# Substitutions in a minibinder for a dual specificity phosphatase

The target is the catalytic domain of a dual specificity phosphatase from Planctomycetia.

Target sequence: MRRLPGCSLWLGHAGDARDVPALRAAGIEAVVELAIDEAPAALPRDLARGRFPLVDGAGNPPWLLRAAVDMVALSLRANVPTLVCCGAGMSRTPAVAGAAIAMVLGCSPDEALAIAVEGGPADVSPNLWRDLSVLLDGGTGDVPDSGLGP

Starting binder: NRLKRRLKQEVRLMLLKLYLQLSREQKKKNEKVFEKIEEEKGMSKKEKKDFRYEMMAEMRKEIKKIIEKENEKMMKEIDKL

The predicted pose of the binder on its target:
């Protein structure tokens, strides 16, 4: 697993979530599991966890994508040392981490993805990234517009 | 304590923003140099994309080293409080 520059977010694969001594050595306090095709890791009770079972590709429900991104974004803002992982750590992991970076920094999705893939192997699904980019650009259409500007 | 945690949080977000800013500056600074090399070597669309990815990846590695050095220094200073 690898730590992103200047923050407490770690990106890895399903094996990293199973290596509890390595999680402890890195000071990990939370684990975000993104792979529908991986069994949940056996984590110590004192680690916070979120499991968001994503498919590596198109068709994930927008609410599930948003929930995963929101948990990672919270970890960035709160400086919580957090592992984000999927099966191989090459697609869902950098995609969700990138979307969270874009949300926190207010930068473009592509700039945020460049940060998330830096220094590691990556083969991000174009369809997954498209769905996440749409989520970031459009927000949620279900947020009520009060009809009152400032 | 809570103050130290809040300071570390703010510094880490600032350093992530700085990493993004330095990456943008390096991309802009090198745009014309990359275009010259691409033209001189007659690169295909795919070769241009791969070339720029590799060059920017190397530059971001150096930026990352700077950011991590500042991170370590600032975390030590906060711990002294």
């Amino acid at each position: 697993m690898r730590r992103l520059p200047g923050c407490s977010l770690w990106l890895g694969h399903a094996g990293d979530a199973r290596d509890v001594p390595a999680l402890r050595a890195a000071g990990i306090e939370a684990v975000v599991e993104l792979a529908i095709d991986e069994a949940p890791a056996a984590l110590p009770r004192d680690l916070a966890r979120g499991r968001f079972p994503l498919v590596d590709g198109a068709g994930n429900p927008p609410w599930l994508l948003r929930a995963a991104v929101d948990m990672v974004a919270l970890s960035l803002r709160a400086n919580v040392p957090t592992l984000v992982c999927c099966g191989a750590g090459m697609s869902r992991t950098p995609a969700v981490a990138g979307a969270a970076i874009a949300m926190v920094l207010g930068c473009s999705p592509d700039e945020a993805l460049a940060i998330a893939v830096e220094g590691g192997p990556a083969d991000v699904s174009p369809n997954l990234w498209r769905d996440l980019s749409v989520l970031l650009d459009g927000g949620t259409g279900d947020v009520p517009d009060s009809g009152l500007g400032p | 304590n809570r103050l130290k945690r809040r300071l570390k949080q703010e510094v880490r977000l600032m350093l992530l923003k700085l990493y993004l800013q330095l990456s943008r500056e390096q991309k802009k600074k090198n745009e014309k140099v990359f275009e010259k090399i691409e033209e001189e070597k007659g690169m295909s669309k795919k070769e241009k994309k791969d070339f720029r990815y590799e060059m920017m990846a190397e530059m971001r590695k150096e930026i990352k080293k700077i950011i991590e050095k500042e991170n370590e220094k600032m975390m030590k200073e906060i711990d002294k409080l």

All structures and binding outcomes here are computed predictions, untested by experiment.

## Step 1: L13→I

Binder L13, in helix 1, grazes target G6, L76, R77 and V104. Does L13→I enhance predicted affinity over the starting design, our first parent?

Prediction: No, it is diminished. The variant has no reliable placement on the target, so contacts cannot explain the loss. The parent stays.

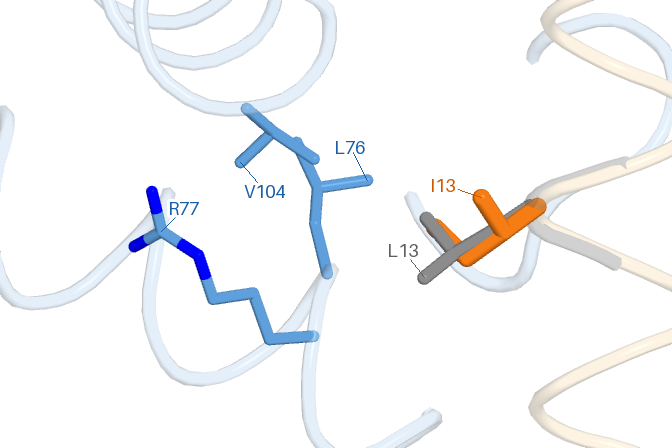
L13→I near target L76, R77 and V104, with the old side chain gray, the new one orange and target residues blue. Dashes in these pictures mark polar contacts in a single prediction; only those that persist from model to model count as bonds in the text.

## Step 2: R60→A

Binder R60, in helix 2, rests against target E118 and forms a salt bridge with it. How does R60→A stack up against the parent on modelled binding?

Prediction: Behind it. No convincing complex emerges, and the substitution is dropped. Alanine cannot form the salt bridge, which may matter in this parent.

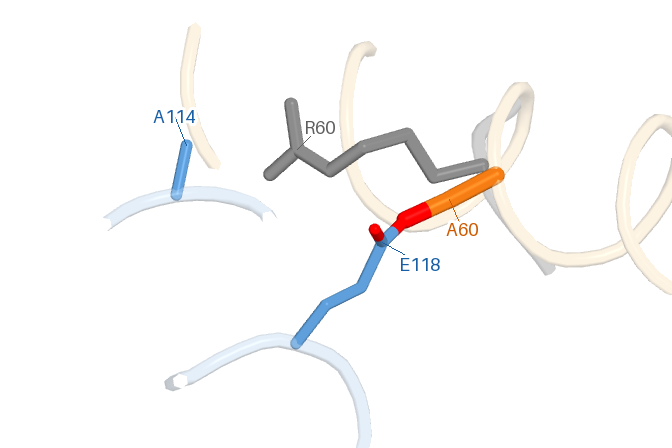
R60→A beside target A114 and E118.

## Step 3: Q9→L

Binder Q9, in helix 1, lies against target A78 and N79. True or false: the Q9→L variant is expected to bind less tightly than the parent.

Prediction: True, so Q9 stays. The variant's docking is uncertain, but leucine lacks glutamine's hydrogen-bonding amide, which may suit this partly polar spot.

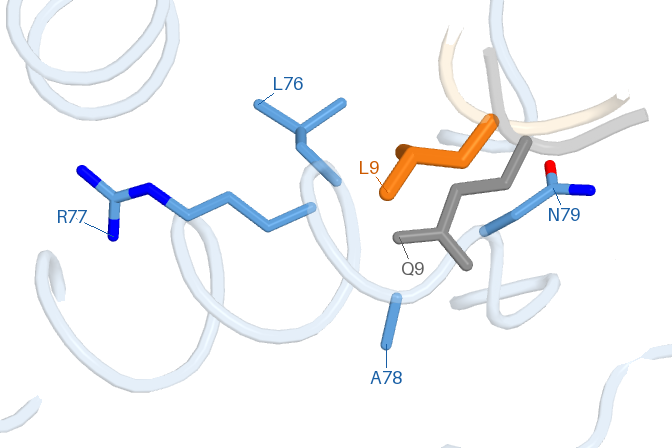
Q9→L beside target L76, R77, A78 and N79.

## Step 4: R12→N

Binder R12, in helix 1, touches target G6 and N79 and hydrogen-bonds to S8. Does R12→N reduce computed affinity?

Prediction: No, it seems steady, and the parent is retained. Asparagine hydrogen-bonds to target R3 and N79 and touches G6, C7 and N79. Binder L15 gains contact with target G6, while binder R60 loses its packing against target E118. These changes may roughly cancel.

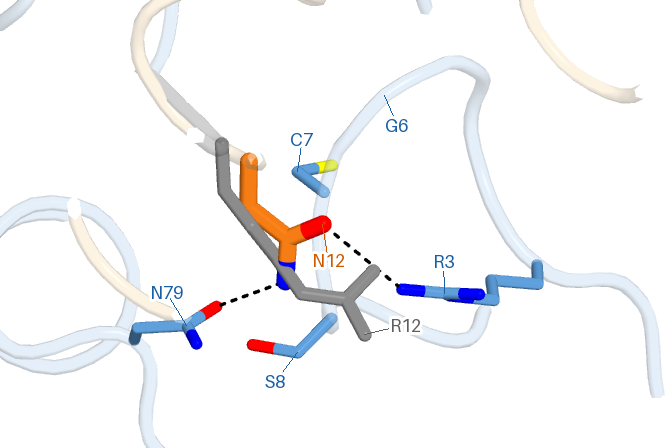
R12→N among target R3, G6, C7, S8 and N79.

## Step 5: Q9→F and R60→P

Binder Q9 contacts target A78 and N79, while binder R60 pairs with target E118. Up, down or flat: where do Q9→F and R60→P take predicted binding?

Prediction: Down. There is no dependable bound structure, and neither is kept. Phenylalanine removes an amide and proline tends to disrupt helices, so either could be responsible.

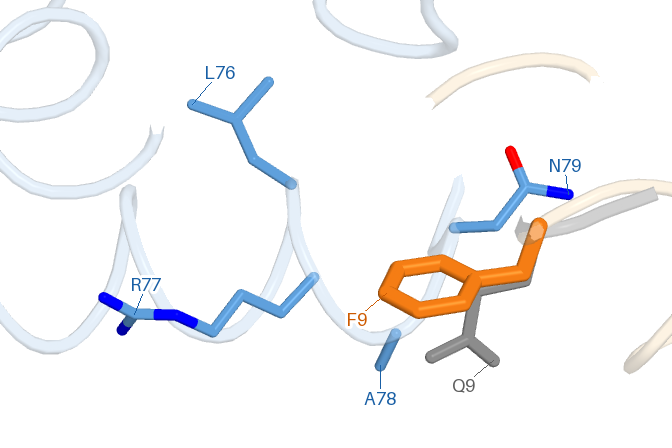
Q9→F, laid onto the parent's pose, near target L76, R77, A78 and N79.

## Step 6: Y19→H and A57→R

Binder Y19, in helix 1, sits against target P5 and I115. Binder A57, in helix 2, just brushes target E118. Do Y19→H and A57→R enhance predicted affinity?

Prediction: Yes, and this variant becomes the parent. Histidine keeps both of tyrosine's partners, while the new arginine makes no lasting target contact. Binder L15 and N71 now reach target G6, and binder E68 reaches target P5, though binder R12 loses its hydrogen bond to target S8. The smaller ring may let both helices settle against this loop, but neither substitution is tested alone.

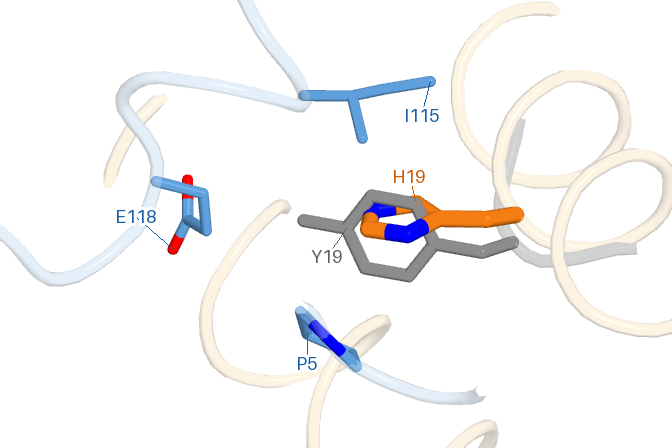
Y19→H beside target P5, I115 and E118.

## Step 7: L16→M

Binder L16, in helix 1, makes a hydrophobic contact with target L105. How does L16→M compare with the parent on modelled binding?

Prediction: It falls behind, so L16 stays. Methionine reaches target C7, L76 and I101 as well as L105, but binder H19 loses contact with target I115. The longer side chain may gain its contacts at a neighbor's expense.

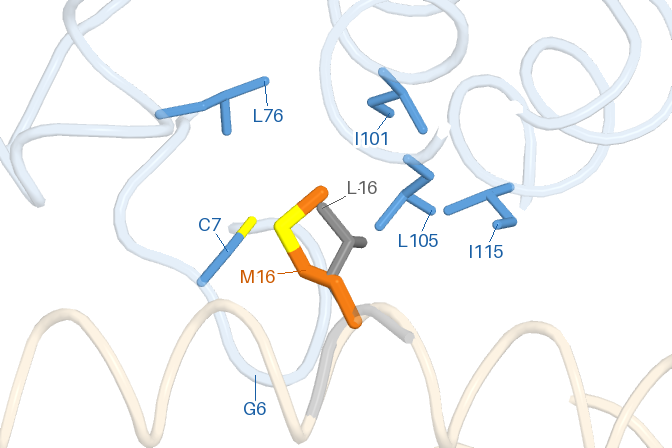
L16→M among target C7, L76, I101, L105 and I115.

## Step 8: L16→F and K64→Q

Binder L16 meets target L105, and binder K64, in helix 2, leans on target P5. True or false: L16→F with K64→Q loosens predicted binding.

Prediction: True, by a wide margin, and both are discarded. The variant cannot be placed with confidence. A rigid ring may crowd position 16, although losing the lysine could also contribute.

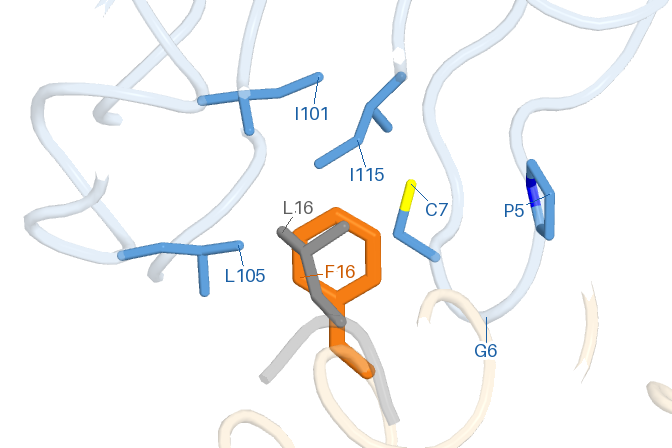
L16→F among target P5, C7, I101, L105 and I115.

## Step 9: R5→E and R60→L

Binder R5, in helix 1, forms a salt bridge with target E29, and binder R60 rests on target E118. Do R5→E and R60→L reduce computed affinity?

Prediction: Yes, it seems to fall sharply, leaving the parent in place. No clear binding mode emerges. Glutamate could turn attraction to target E29 into repulsion, but its effect cannot be separated from leucine's.

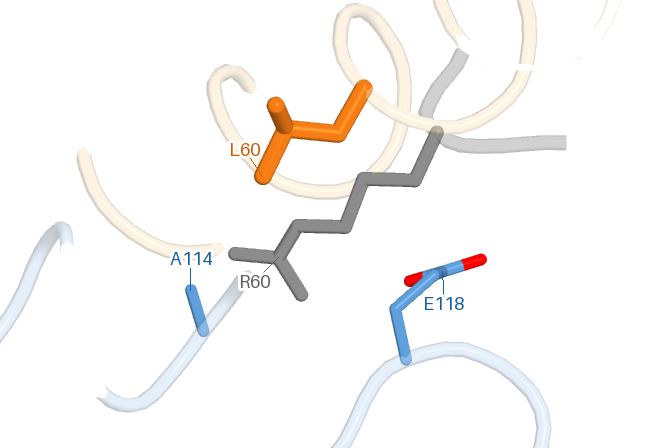
R60→L beside target A114 and E118.

## Step 10: E68→S

Binder E68, in helix 2, forms a salt bridge with target R3 and touches P5. Up, down or flat: how does E68→S affect predicted binding?

Prediction: Far down, so E68 stays. The bound arrangement becomes uncertain. Short, neutral serine probably cannot replace either the charge pairing or the packing.

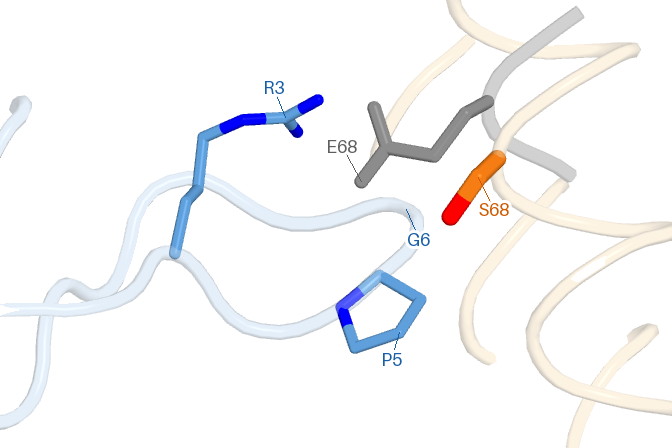
E68→S beside target R3, P5 and G6.

## Step 11: L13→I

In the current parent, which carries H19 and R57, binder L13 lies against target R77. Does L13→I enhance predicted affinity here?

Prediction: Yes, and it is carried forward. Isoleucine only skims target L76, R77 and V104, but neighboring binder R12 gains packing against target G6 and hydrogen bonds to the G6 backbone and N79. The benefit may therefore be indirect. The same substitution loses in step 1, so its value appears to depend on the surrounding sequence.

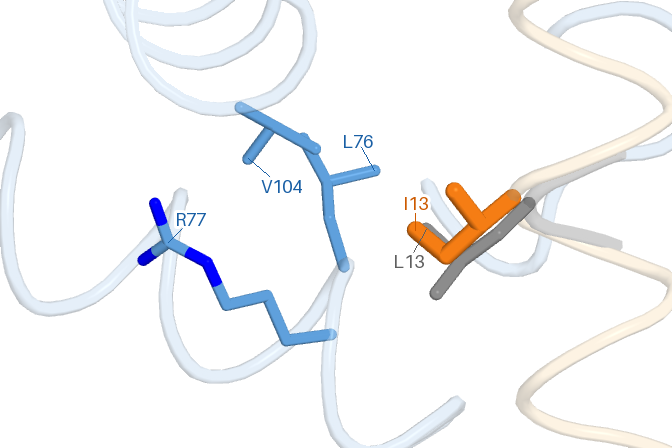
L13→I beside target L76, R77 and V104.

## Step 12: R60→A

Binder R60 still touches target E118, though without the starting design's salt bridge. How does R60→A stack up against this parent on modelled binding?

Prediction: Ahead of it, making this the new parent. Alanine keeps the contact with target E118. Unlike in step 2, there is no salt bridge to sacrifice, so a small, helix-favoring residue may serve better than a long, flexible one.

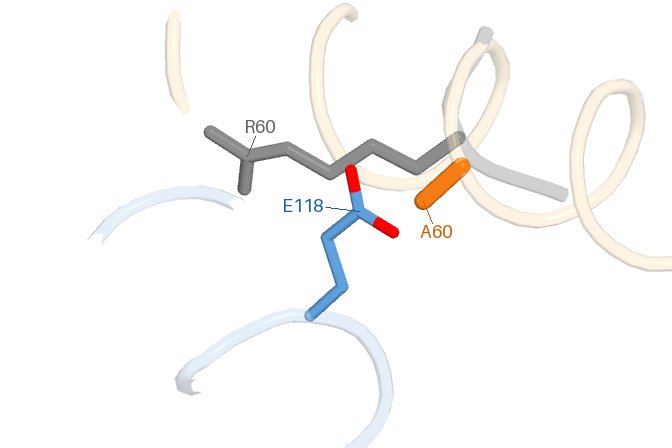
R60→A beside target E118.

## Step 13: L20→M

Binder L20, in helix 1, nestles among target L105, C107, E111 and I115. True or false: the L20→M variant is expected to bind less tightly than the parent.

Prediction: True, much less tightly, so L20 stays. Methionine touches the same residues, leaving the loss unexplained by contacts. Leucine's branched, less flexible shape may simply fit better.

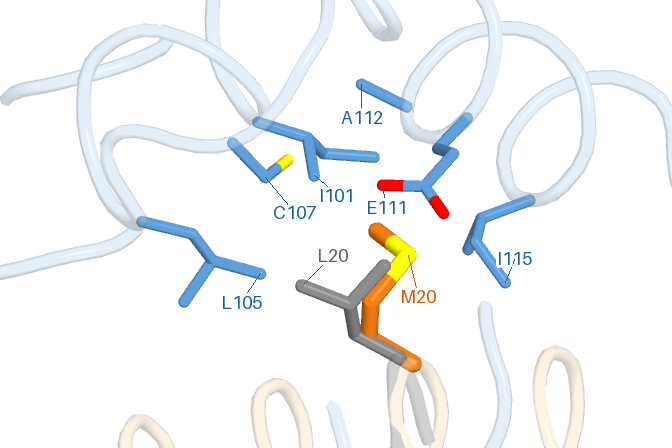
L20→M among target L105, C107, E111 and I115.

## Step 14: I13→D

Binder I13 lightly contacts target L76, R77 and V104. Does I13→D reduce computed affinity?

Prediction: Yes, it seems to drop steeply, and I13 is retained. Aspartate grazes only target L76. Binder Q9 and R12 lose their hydrogen bonds to target A78 and N79, respectively, and binder L16 loses target I101. A charge near hydrophobic side chains may unsettle this whole stretch of the interface.

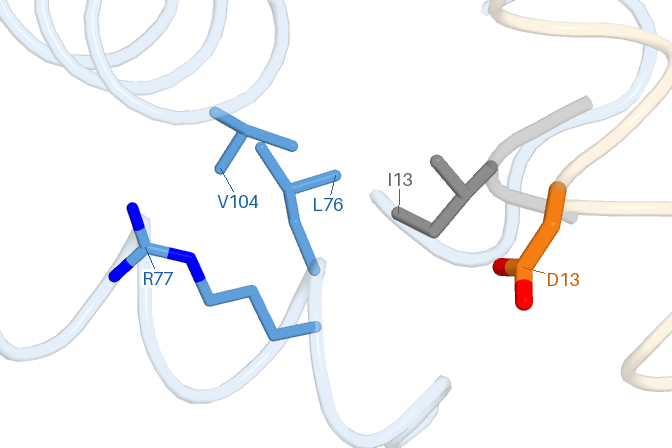
I13→D beside target L76, R77 and V104.

## Step 15: H19→F and N71→Y

Binder H19 touches target P5 and I115 and now hydrogen-bonds to E118. Binder N71, in helix 2, meets target G6. Up, down or flat: where do H19→F and N71→Y take predicted binding?

Prediction: Down substantially, with no trustworthy complex, so neither is kept. Phenylalanine cannot make histidine's hydrogen bond, and tyrosine may crowd the target loop. Either or both could matter.

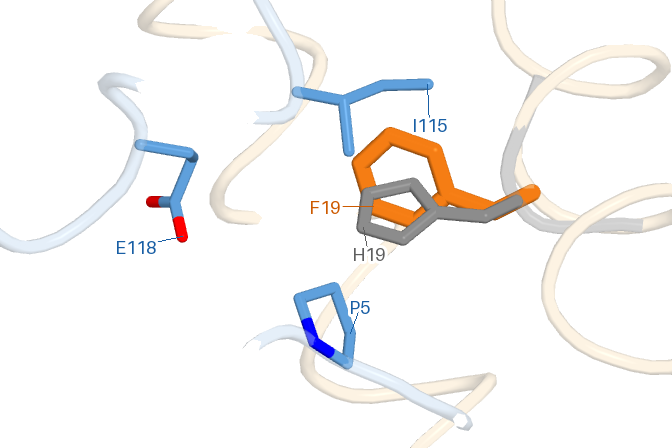
H19→F beside target P5, I115 and E118.

## Step 16: R12→N and H19→N

Binder R12 contacts target G6, C7 and N79, hydrogen-bonding to the G6 backbone and N79 despite the like charge of target R3 nearby. Binder H19 engages target P5, I115 and E118. Do R12→N and H19→N enhance predicted affinity?

Prediction: No, it is greatly diminished, and the parent stands. Binder N12 touches target C7 and hydrogen-bonds to the L76 backbone, while binder N19 scarcely reaches histidine's partners. Binder L16 loses target I101, and binder E68 loses its salt bridge to target R3 and its packing against P5. Since R12→N alone is neutral in step 4, suspicion falls on position 19, but that test uses a different parent.

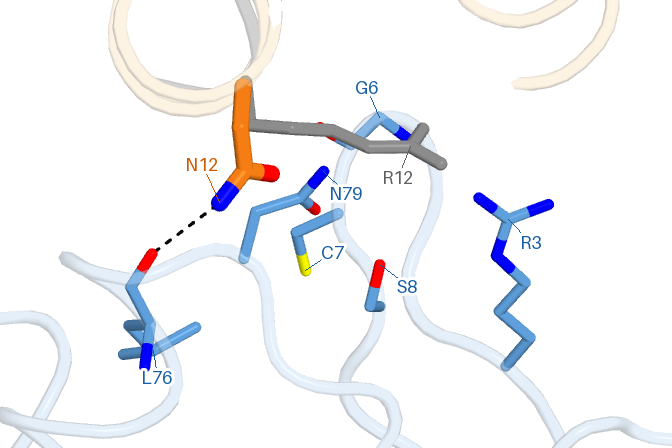
R12→N among target R3, G6, C7, L76 and N79.

## The resulting design

The best design comes from step 12 and carries L13→I, Y19→H, A57→R and R60→A. Its interface is modelled with confidence, and its predicted binding is far better than the starting design's.

Final binder: NRLKRRLKQEVRIMLLKLHLQLSREQKKKNEKVFEKIEEEKGMSKKEKKDFRYEMMREMAKEIKKIIEKENEKMMKEIDKL

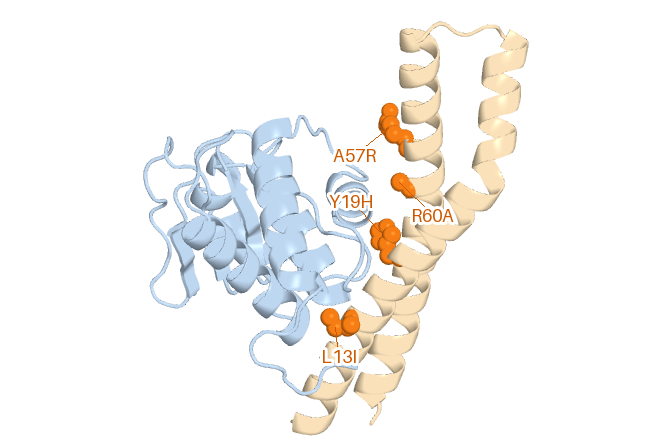
The whole final complex, with the target pale blue, the binder pale orange and side chains that differ from the start as orange spheres.

## What this target wants from a binder

The predictions favor a hydrophobic center on helix 1, with binder L16 and L20 covering target I101, L105, C107 and I115. Leucine beats methionine at both positions, even where methionine touches more of the target.

Polar contacts surround that center. On helix 2, the models favor an acidic residue at binder position 68 to pair with target R3, while binder K64, I67 and N71 line the target's P5–G6 loop. Binder Q9 and R12 supply hydrogen bonds around target G6, A78 and N79, with asparagine tolerated at 12 in the starting sequence. Histidine appears to suit binder position 19 by combining packing with a hydrogen bond to target E118, though that position is never changed alone.

Isoleucine at binder position 13 and alanine at 60 are favored only in the later parents, which carry H19 and R57. The predictions argue against aspartate at 13, leucine at 9 and serine at 68. Less certainly, because they come in pairs with other changes, they also discourage aromatic rings at 9, 16 and 71, proline at 60 and a charge reversal at 5.